Recognition of a Cold-Shock Protein by an Antibody Fv

The site on this cold-shock protein from Pseudomonadota poses a mixed chemical problem. Its strands expose tryptophan, phenylalanine and isoleucine side chains amid charged and polar groups, so a binder must cover a nonpolar patch while accommodating neighbours that need water or a polar partner. None of the binders described here has been made or tested; their structures and binding effects are all predictions.

Target sequence: MTGTGTTKWYNMHKGIGFITHDGSKEDVIVRLATLHAAGLAQLAEGQRLEFEARMGSQGLEAIMVRPI

Starting Fv: VH: EVQLVQSGAEVKKPGSSVKVSCKASGYTFRLEFLSWVRQAPGQGLEWMGEILPAVDRTYYAQKFQGRVTITADESTSTAYMELSSLRSEDTAVYYCARYNDGDETFDYWGQGTLVTVSS VL: NFMLTQPHSVSESPGKTVTISCTRSSGSIGSDYVQWYQQRPGSAPTTVIYRNSNRPSGVPDRFSGSIDSSSNSASLTISGLKTEDEADYYCQSYDISLNAYVFGGGTKLTVL

Modelled complex:
Amino acid sequence: MTGTGTTKWYNMHKGIGFITHDGSKEDVIVRLATLHAAGLAQLAEGQRLEFEARMGSQGLEAIMVRPI
Amino acid sequence: EVQLVQSGAEVKKPGSSVKVSCKASGYTFRLEFLSWVRQAPGQGLEWMGEILPAVDRTYYAQKFQGRVTITADESTSTAYMELSSLRSEDTAVYYCARYNDGDETFDYWGQGTLVTVSS
Amino acid sequence: NFMLTQPHSVSESPGKTVTISCTRSSGSIGSDYVQWYQQRPGSAPTTVIYRNSNRPSGVPDRFSGSIDSSSNSASLTISGLKTEDEADYYCQSYDISLNAYVFGGGTKLTVL
């Protein structure tokens, strides 16, 4: 899945958070490793992102993000 | 409106286990950390551990490692805390509390469950 | 591993101001935000201050929070004390090294 969305929350201490996909309103897991690959250390609530997601065992997860 | 409703009071013998439930409503249960916090009579608040239901990720306070298990059932929006090898010192009110990552605070609490451990 | 130390009790008269301290034993008080909770007898705690100094909706502006790096402490200040402010108060912070929340020992506020 490729799309745009908004950071619901990200906990920098725990290295996990969620993006809400604009169109489907599905929740997408975002992890620290994906942020680091994009040159980011954290996300603020409300941060706009372009992302690519893949379905995993725990639901949709972002594999790439980019601030927009 | 957000609500956390806990199971009723329990009386337990030393060496046994207790499992307390916390049914959530009014928010997306799977997407928020939920913690367990206990309070012995006349004592302070003591954080026990947490779960993020969406990813089944748990963290436990060192004091409770090996005795506490926190689980969640997304289909019923219910979290559970099980404490094993009970001692009289485990007599306390046990609270579940939702952690709001935006505000960085425990913003909603259950009503508390009294667990009494006596011989 | 750090502890948060609070006075066991404080008391003051209605209309006066009280300050409850919360001292961090190791590492900087500024390393993570400090929250404050009010607990009345028989009830669950409720947030009165989050992220050092912010008030939730419905909490009166006579409640304020601050950080003092020189004393390595946080403070809850309640002005214009009312009898309904009589409660236990807890500070709380986060220990990243243990992935654990830390509560202070609690302070009983008595309003004369």
């Amino acid at each position: 899945m490729t799309g745009t969305g908004t950071t619901k929350w990200y906990n920098m201490h725990k290295g996990i958070g969620f993006i809400t996909h604009d169109g489907s309103k599905e929740d997408v897991i975002v992890r620290l490793a994906t942020l680091h690959a994009a040159g980011l250390a954290q996300l603020a609530e409300g941060q706009r992102l372009e992302f690519e997601a893949r379905m995993g065992s725990q639901g949709l997860e972002a594999i790439m993000v980019r601030p927009i | 409106e957000v609500q956390l409703v806990q199971s009723g009071a329990e009386v337990k013998k030393p060496g046994s286990s207790v499992k307390v439930s916390c049914k959530a409503s009014g928010y997306t249960f799977r997407l928020e950390f939920l913690s367990w916090v206990r309070q012995a009579p006349g004592q302070g608040l003591e954080w026990m551990g947490e779960i993020l239901p969406a990813v089944d990720r748990t963290y436990y306070a060192q004091k409770f490692q090996g005795r506490v298990t926190i689980t969640a059932d997304e289909s019923t929006s219910t979290a559970y805390m099980e404490l094993s090898s009970l001692r009289s010192e485990d007599t306390a009110v046990y609270y579940c509390a939702r952690y709001n990552d935006g505000d960085e605070t425990f913003d909603y609490w259950g009503q508390g469950t009294l667990v009494t451990v006596s011989s | 591993n750090f502890m948060l130390t609070q006075p066991h009790s404080v008391s003051e008269s209605p209309g006066k101001t009280v300050t409850i301290s919360c001292t961090r034993s190791s590492g900087s008080i500024g390393s993570d935000y400090v929250q404050w909770y009010q607990q009345r007898p028989g009830s669950a705690p409720t947030t009165v201050i989050y992220r050092n100094s912010n008030r939730p909706s419905g909490v009166p502006d006579r409640f304020s929070g601050s950080i003092d790096s020189s004393s390595n402490s946080a403070s809850l200040t309640i002005s214009g004390l009312k009898t309904e402010d009589e409660a236990d108060y807890y500070c709380q912070s986060y220990d990243i090294s243990l992935n654990a929340y830390v509560f202070g020992g609690g302070t009983k506020l008595t309003v004369l």

Numbering is sequential along each chain. Antibody residues are marked heavy or light, and all others belong to the target. In the starting model, heavy L31, F33, L52, A54 and V55 together cover the patch of target W9, I16, F18 and I29. The light chain meets the target loop bearing H13 and K14, and heavy E50 forms a salt bridge with that lysine. Each mutant is built on and compared with the current lead, initially this Fv.

1. In the predictions, the heavy L34I/Y99F mutant seems to bind about as strongly as the current lead, which stays in place. Heavy 34 has no steady target contact as either isomer, and the heavy 99 ring only grazes the target, at N11 before and at N11 and K14 after. Heavy F33 loses its contact with I16, at no evident net cost.

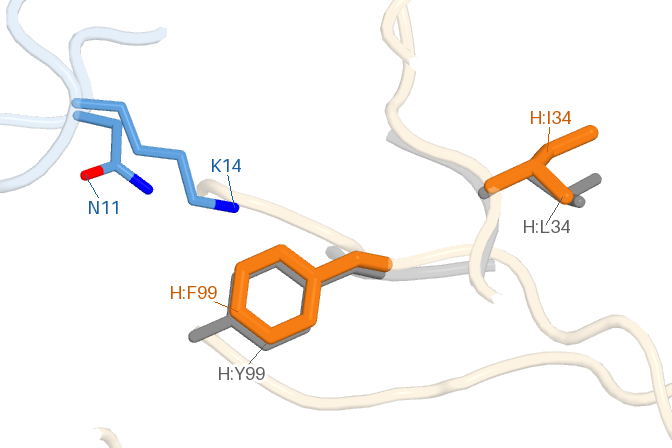
Heavy L34I/Y99F is shown with target N11 and K14, with old side chains in gray, new ones in orange and target residues in blue. Throughout, dashed lines are the polar contacts of just the one model drawn; the description keeps to bonds found in a majority of the models.

2. Carrying heavy L31F and light D32M, the Fv is predicted to underperform the current lead. Heavy F31 keeps the leucine's backbone hydrogen bond to W9 and its packing against F18 and D27, but loses K8. Light M32 trades a hydrogen bond to H13 for simple packing, and light Y94 loses contact with that histidine. Either mutation could be responsible.

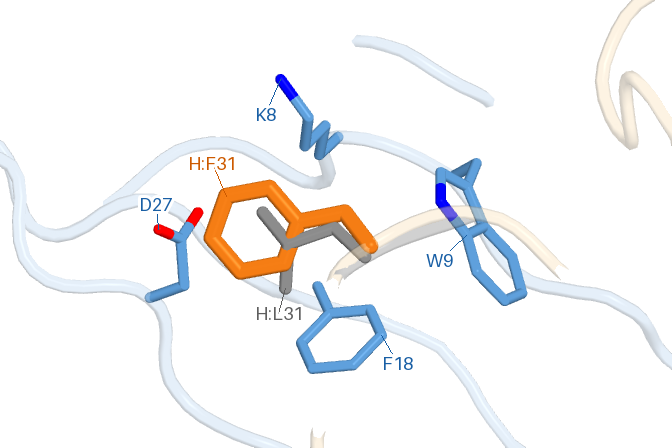
Heavy L31F is shown with target K8, W9, F18 and D27.

3. As a result of heavy V55I/D101G, predicted affinity is lost. Although larger than valine, heavy I55 retains only Q58 and gives up I16 and I29. Glycine at heavy 101 removes a side chain that lies against W9, and the hydrogen bond to N11 also goes. Both losses plausibly contribute, as may a new approach of heavy D103 to the similarly charged target E45.

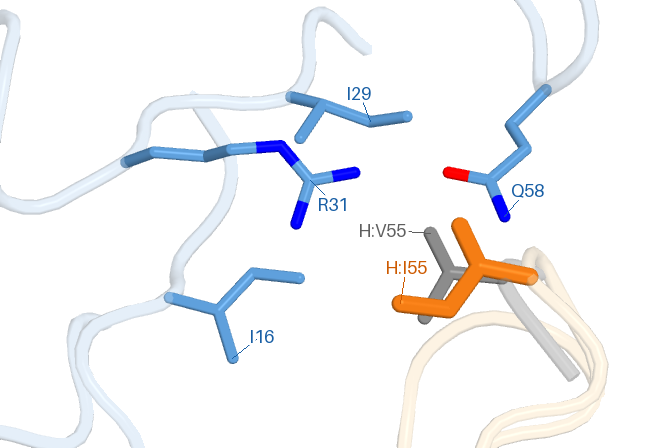
Heavy V55I is shown with target I16, I29, R31 and Q58.

4. The heavy F33V/L52P mutant appears, by computation, to bind far less strongly than the current lead. Both original residues rest on W9 and I16, with heavy F33 also reaching K14 and heavy L52 reaching F18. The mutant cannot be placed reliably on the target, so its contacts are unknown. Smaller side chains probably uncover the patch, and proline may distort the antibody loop.

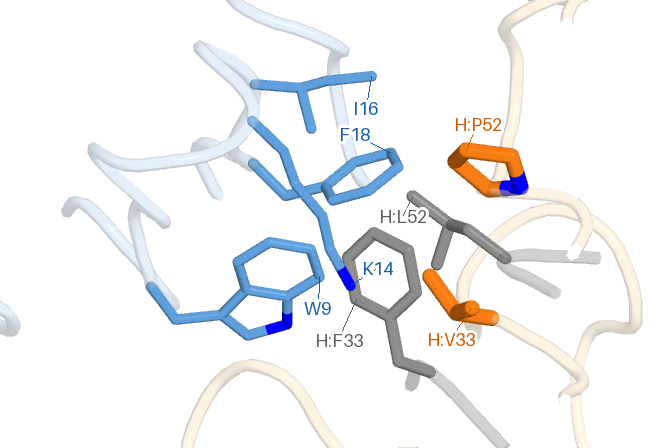
Heavy F33V/L52P is shown with target W9, K14, I16 and F18.

5. With heavy R30Q/A54L, the Fv falls short of the current lead in modelled binding. Heavy L54 adds I29 to the alanine's contact with F18, while heavy Q30 loses the arginine's glancing contacts with D27 and Q58. The extra packing does not explain the decline; the leucine may fit awkwardly, or the arginine's charge may matter.

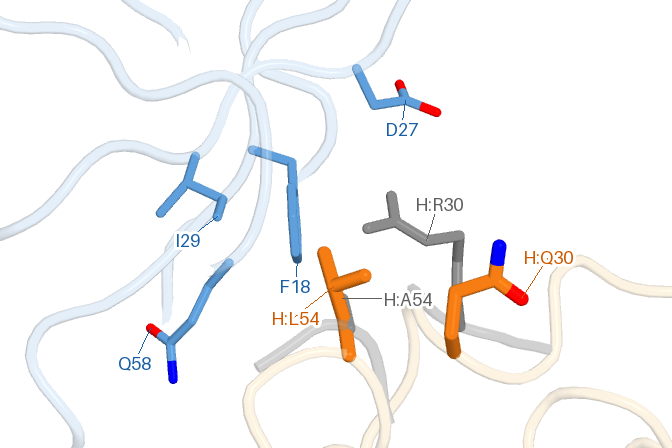
Heavy R30Q/A54L is shown with target F18, D27, I29 and Q58.

6. Heavy L31F/F33H brings a loss of computed affinity. Phenylalanine at heavy 31 again misses K8, and the more polar heavy H33 keeps W9 and K14 but not I16. Heavy V55 also parts from I29, and light Y94 from K14. A new salt bridge between heavy D101 and K14 apparently cannot offset the thinner packing.

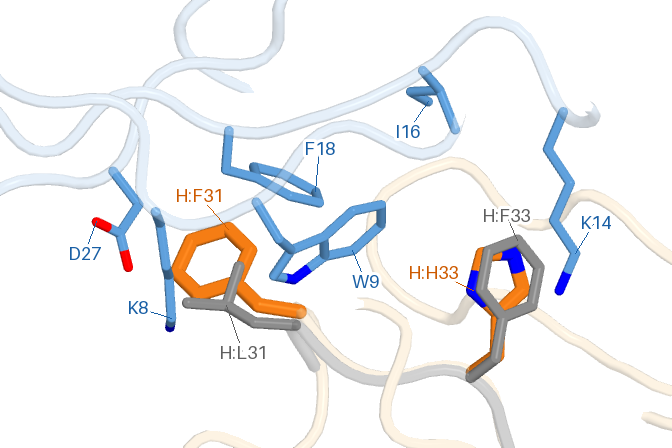
Heavy L31F/F33H is shown with target K8, W9, K14, I16, F18 and D27.

7. The mutant with heavy D101Q and light I96V is predicted to bind more strongly, and becomes the current lead. Heavy Q101 lies against W9 and hydrogen-bonds to N11, as the aspartate does, and light V96 preserves the contact with H13. Heavy F33 loses I16, so the contacts offer no clear reason for the gain. A neutral amide may be cheaper to bury beside tryptophan than a carboxylate, but neither mutation is examined alone.

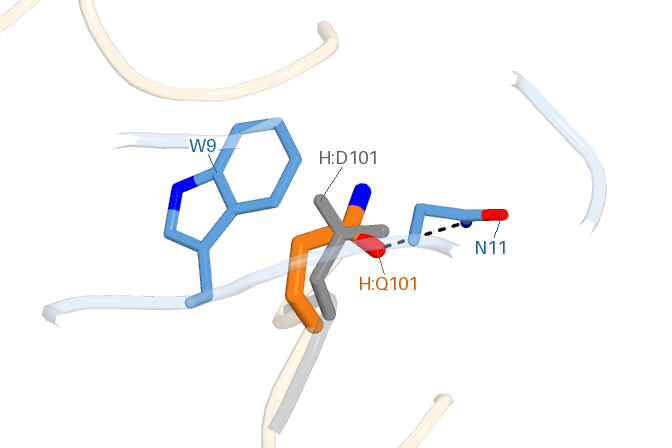
Heavy D101Q is shown with target W9 and N11.

8. Bearing heavy F33R and light N99D, the Fv is expected to bind far more weakly than the current lead. Beforehand, heavy F33 rests on W9 and K14, whereas light N99 merely brushes H13. No dependable bound structure emerges afterwards. Replacing an aromatic ring with a positive charge beside K14 is a likely cause, though unproven.

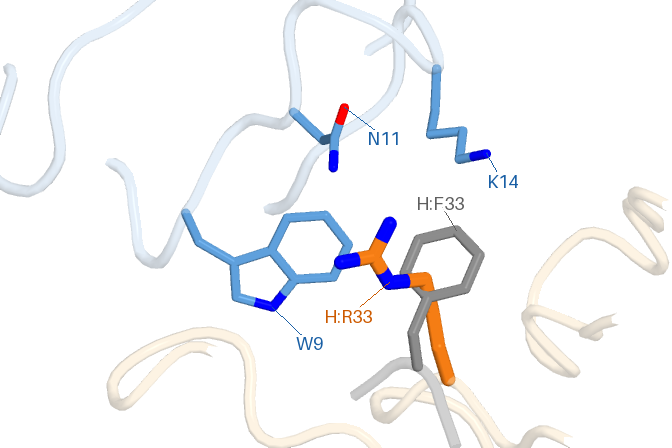
Heavy F33R is shown with target W9, N11 and K14.

9. Through light D32E/Y94F, predicted affinity is gained, and both mutations are carried forward. Light D32 by now only skims H13, and the longer glutamate restores a hydrogen bond to it. Light F94 lies against H13 and K14 just as tyrosine does, suggesting that the ring suffices without its hydroxyl. Better reach, easier burial or both could account for the gain.

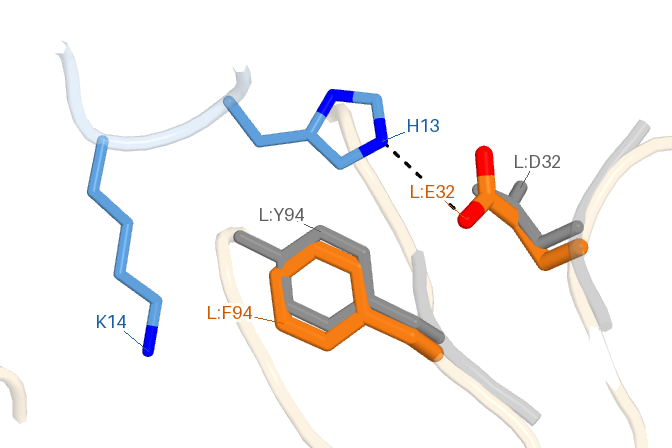
Light D32E/Y94F is shown with target H13 and K14.

10. It seems from the model that heavy V55I/Y99A binds less strongly than the current lead. Isoleucine at heavy 55 keeps I16 this time but again misses I29, and heavy R57 slips off I16. Heavy 99 has no steady target contact in either form, so any effect there is presumably indirect. The repeated loss of I29 suggests that valine's shape fits better.

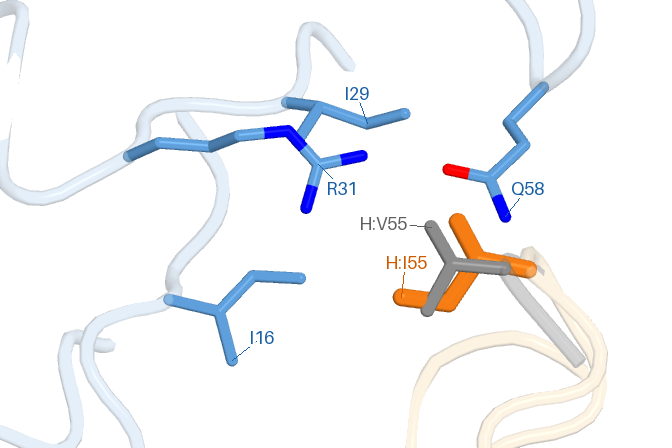
Heavy V55I is shown with target I16, I29, R31 and Q58.

11. The Fv carrying heavy R57Q/D103K outperforms the current lead in predicted binding and replaces it. Heavy R57 hydrogen-bonds to the K14 backbone and touches I16, but sits near the positive target R31. Glutamine makes only faint contact with these residues, so relief of repulsion may outweigh what is surrendered. Heavy 103 has no steady contact before or after, although its charge reversal could act at a distance.

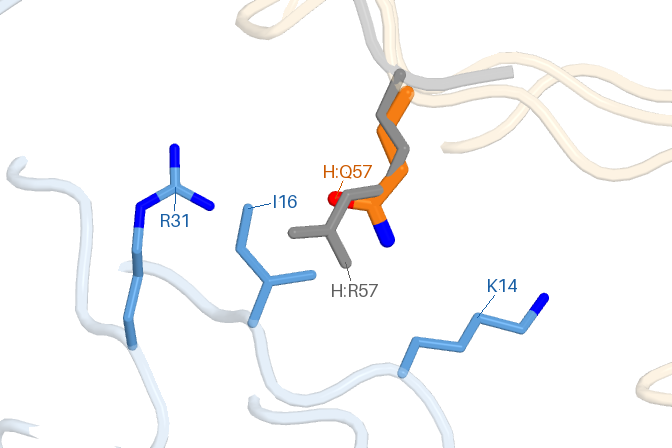
Heavy R57Q is shown with target K14, I16 and R31.

12. As a result of heavy G102K and light N99D, computed affinity falls. Both positions go from marginal to close contact: heavy K102 meets E45, and light D99 forms a salt bridge with K14. However, light Y101 loses its hydrogen bond to K14, and light V96 leaves H13. The new contacts may displace more useful ones.

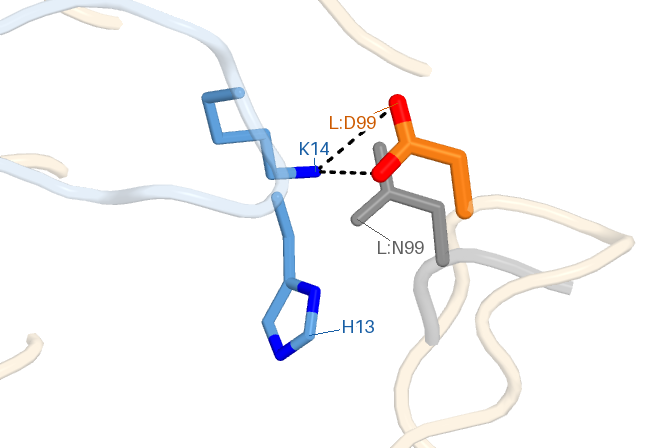
Light N99D is shown with target H13 and K14.

13. The heavy R30I/V55G mutant is predicted to bind much less strongly than the current lead. Heavy R30 now hydrogen-bonds to the Q58 backbone, whereas isoleucine only grazes F18. Heavy G55 keeps its backbone hydrogen bond to Q58 but forfeits the valine's packing against I16, I29 and Q58. Contacts gained from heavy F33 to I16 and from heavy Y59 to the K14 backbone appear to be poor compensation.

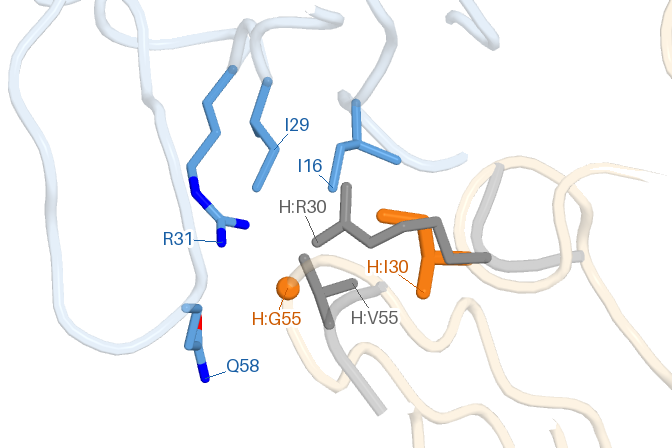
Heavy R30I/V55G is shown with target I16, I29, R31 and Q58.

14. With heavy E32D/G102K, the Fv roughly matches the current lead in modelled binding, and neither mutation is kept. Heavy 32 remains marginal beside W9. Heavy K102 turns the glycine's slight contact with E45 into a salt bridge, and light N99 settles against K14. A peripheral ion pair may only just repay the cost of shedding water.

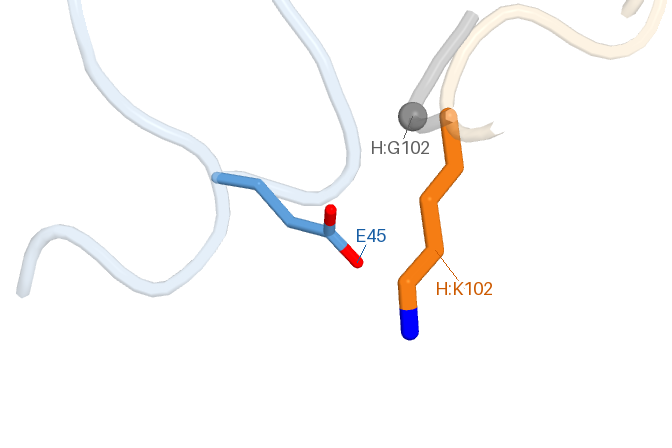
Heavy G102K is shown with target E45.

15. Heavy V55E together with light N99R causes a large loss of predicted affinity. Heavy E55 keeps I16 and gains a salt bridge to R31, but abandons I29 and Q58, including the backbone hydrogen bond. Light R99 presses against K14 more closely than asparagine does, and heavy Y59 loses its packing there. A carboxylate on the nonpolar patch and a cation beside lysine could both be costly.

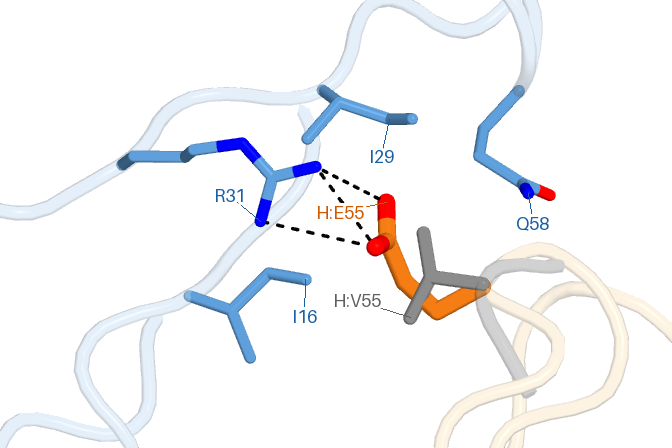
Heavy V55E is shown with target I16, I29, R31 and Q58.

16. The mutant with heavy L52I and light F94L appears, as modelled, to bind far less strongly than the current lead. Heavy I52 retains W9 and F18 but loses I16, and light L94 retains H13 but loses K14. Heavy Y59 and light N99 gain contacts with that lysine without rescuing the result. Both mutations preserve nonpolar character, which suggests that shape matters at one or both positions.

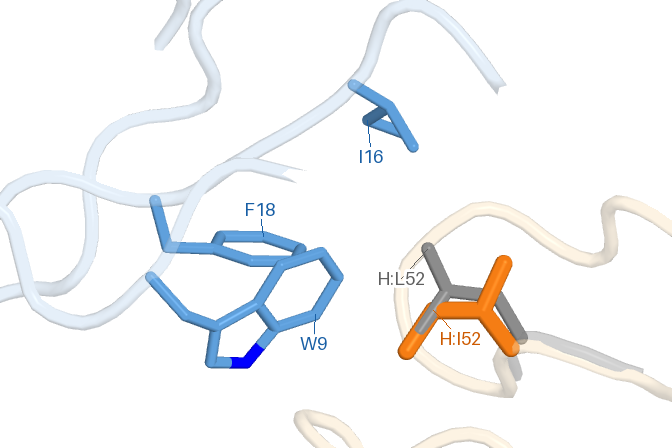
Heavy L52I is shown with target W9, I16 and F18.

The best design overall is mutant 11, which combines heavy R57Q/D101Q/D103K with light D32E/Y94F/I96V. It is predicted to bind far better than the starting Fv, and its interface is modelled with confidence.

Final Fv: VH: EVQLVQSGAEVKKPGSSVKVSCKASGYTFRLEFLSWVRQAPGQGLEWMGEILPAVDQTYYAQKFQGRVTITADESTSTAYMELSSLRSEDTAVYYCARYNQGKETFDYWGQGTLVTVSS VL: NFMLTQPHSVSESPGKTVTISCTRSSGSIGSEYVQWYQQRPGSAPTTVIYRNSNRPSGVPDRFSGSIDSSSNSASLTISGLKTEDEADYYCQSFDVSLNAYVFGGGTKLTVL

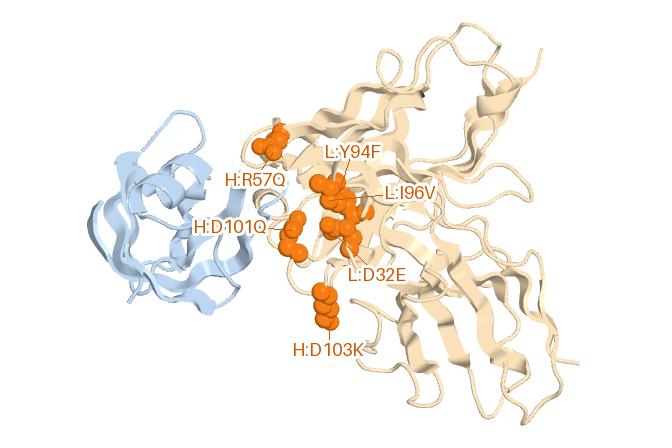
The whole final complex is shown with the target in pale blue, the binder in pale orange and side chains that differ from the start as orange spheres.

For this target, the predictions favor a closely fitted nonpolar cover over W9, I16, F18 and I29: leucines at heavy 31 and 52, phenylalanine at heavy 33, alanine at heavy 54 and valine at heavy 55. Hydrogen bonds surround it, from the heavy L31 backbone to W9, from heavy Q101 to N11, and from heavy R30 and the heavy V55 backbone to Q58. On the target loop, light F94 and V96 meet H13, while K14 is held by heavy E50, F33 and Y59 and by light F94 and Y101.

The predicted gains come from paired mutations, so credit within each pair is uncertain. They point to neutral amides at heavy 57 and 101, a plain aromatic ring at light 94, and perhaps glutamate at light 32, although its hydrogen bond to H13 does not persist in the final model. The predictions argue against reshaping or charging the nonpolar cover, placing cations near target K14 or R31, and adding salt bridges at the expense of existing packing and hydrogen bonds.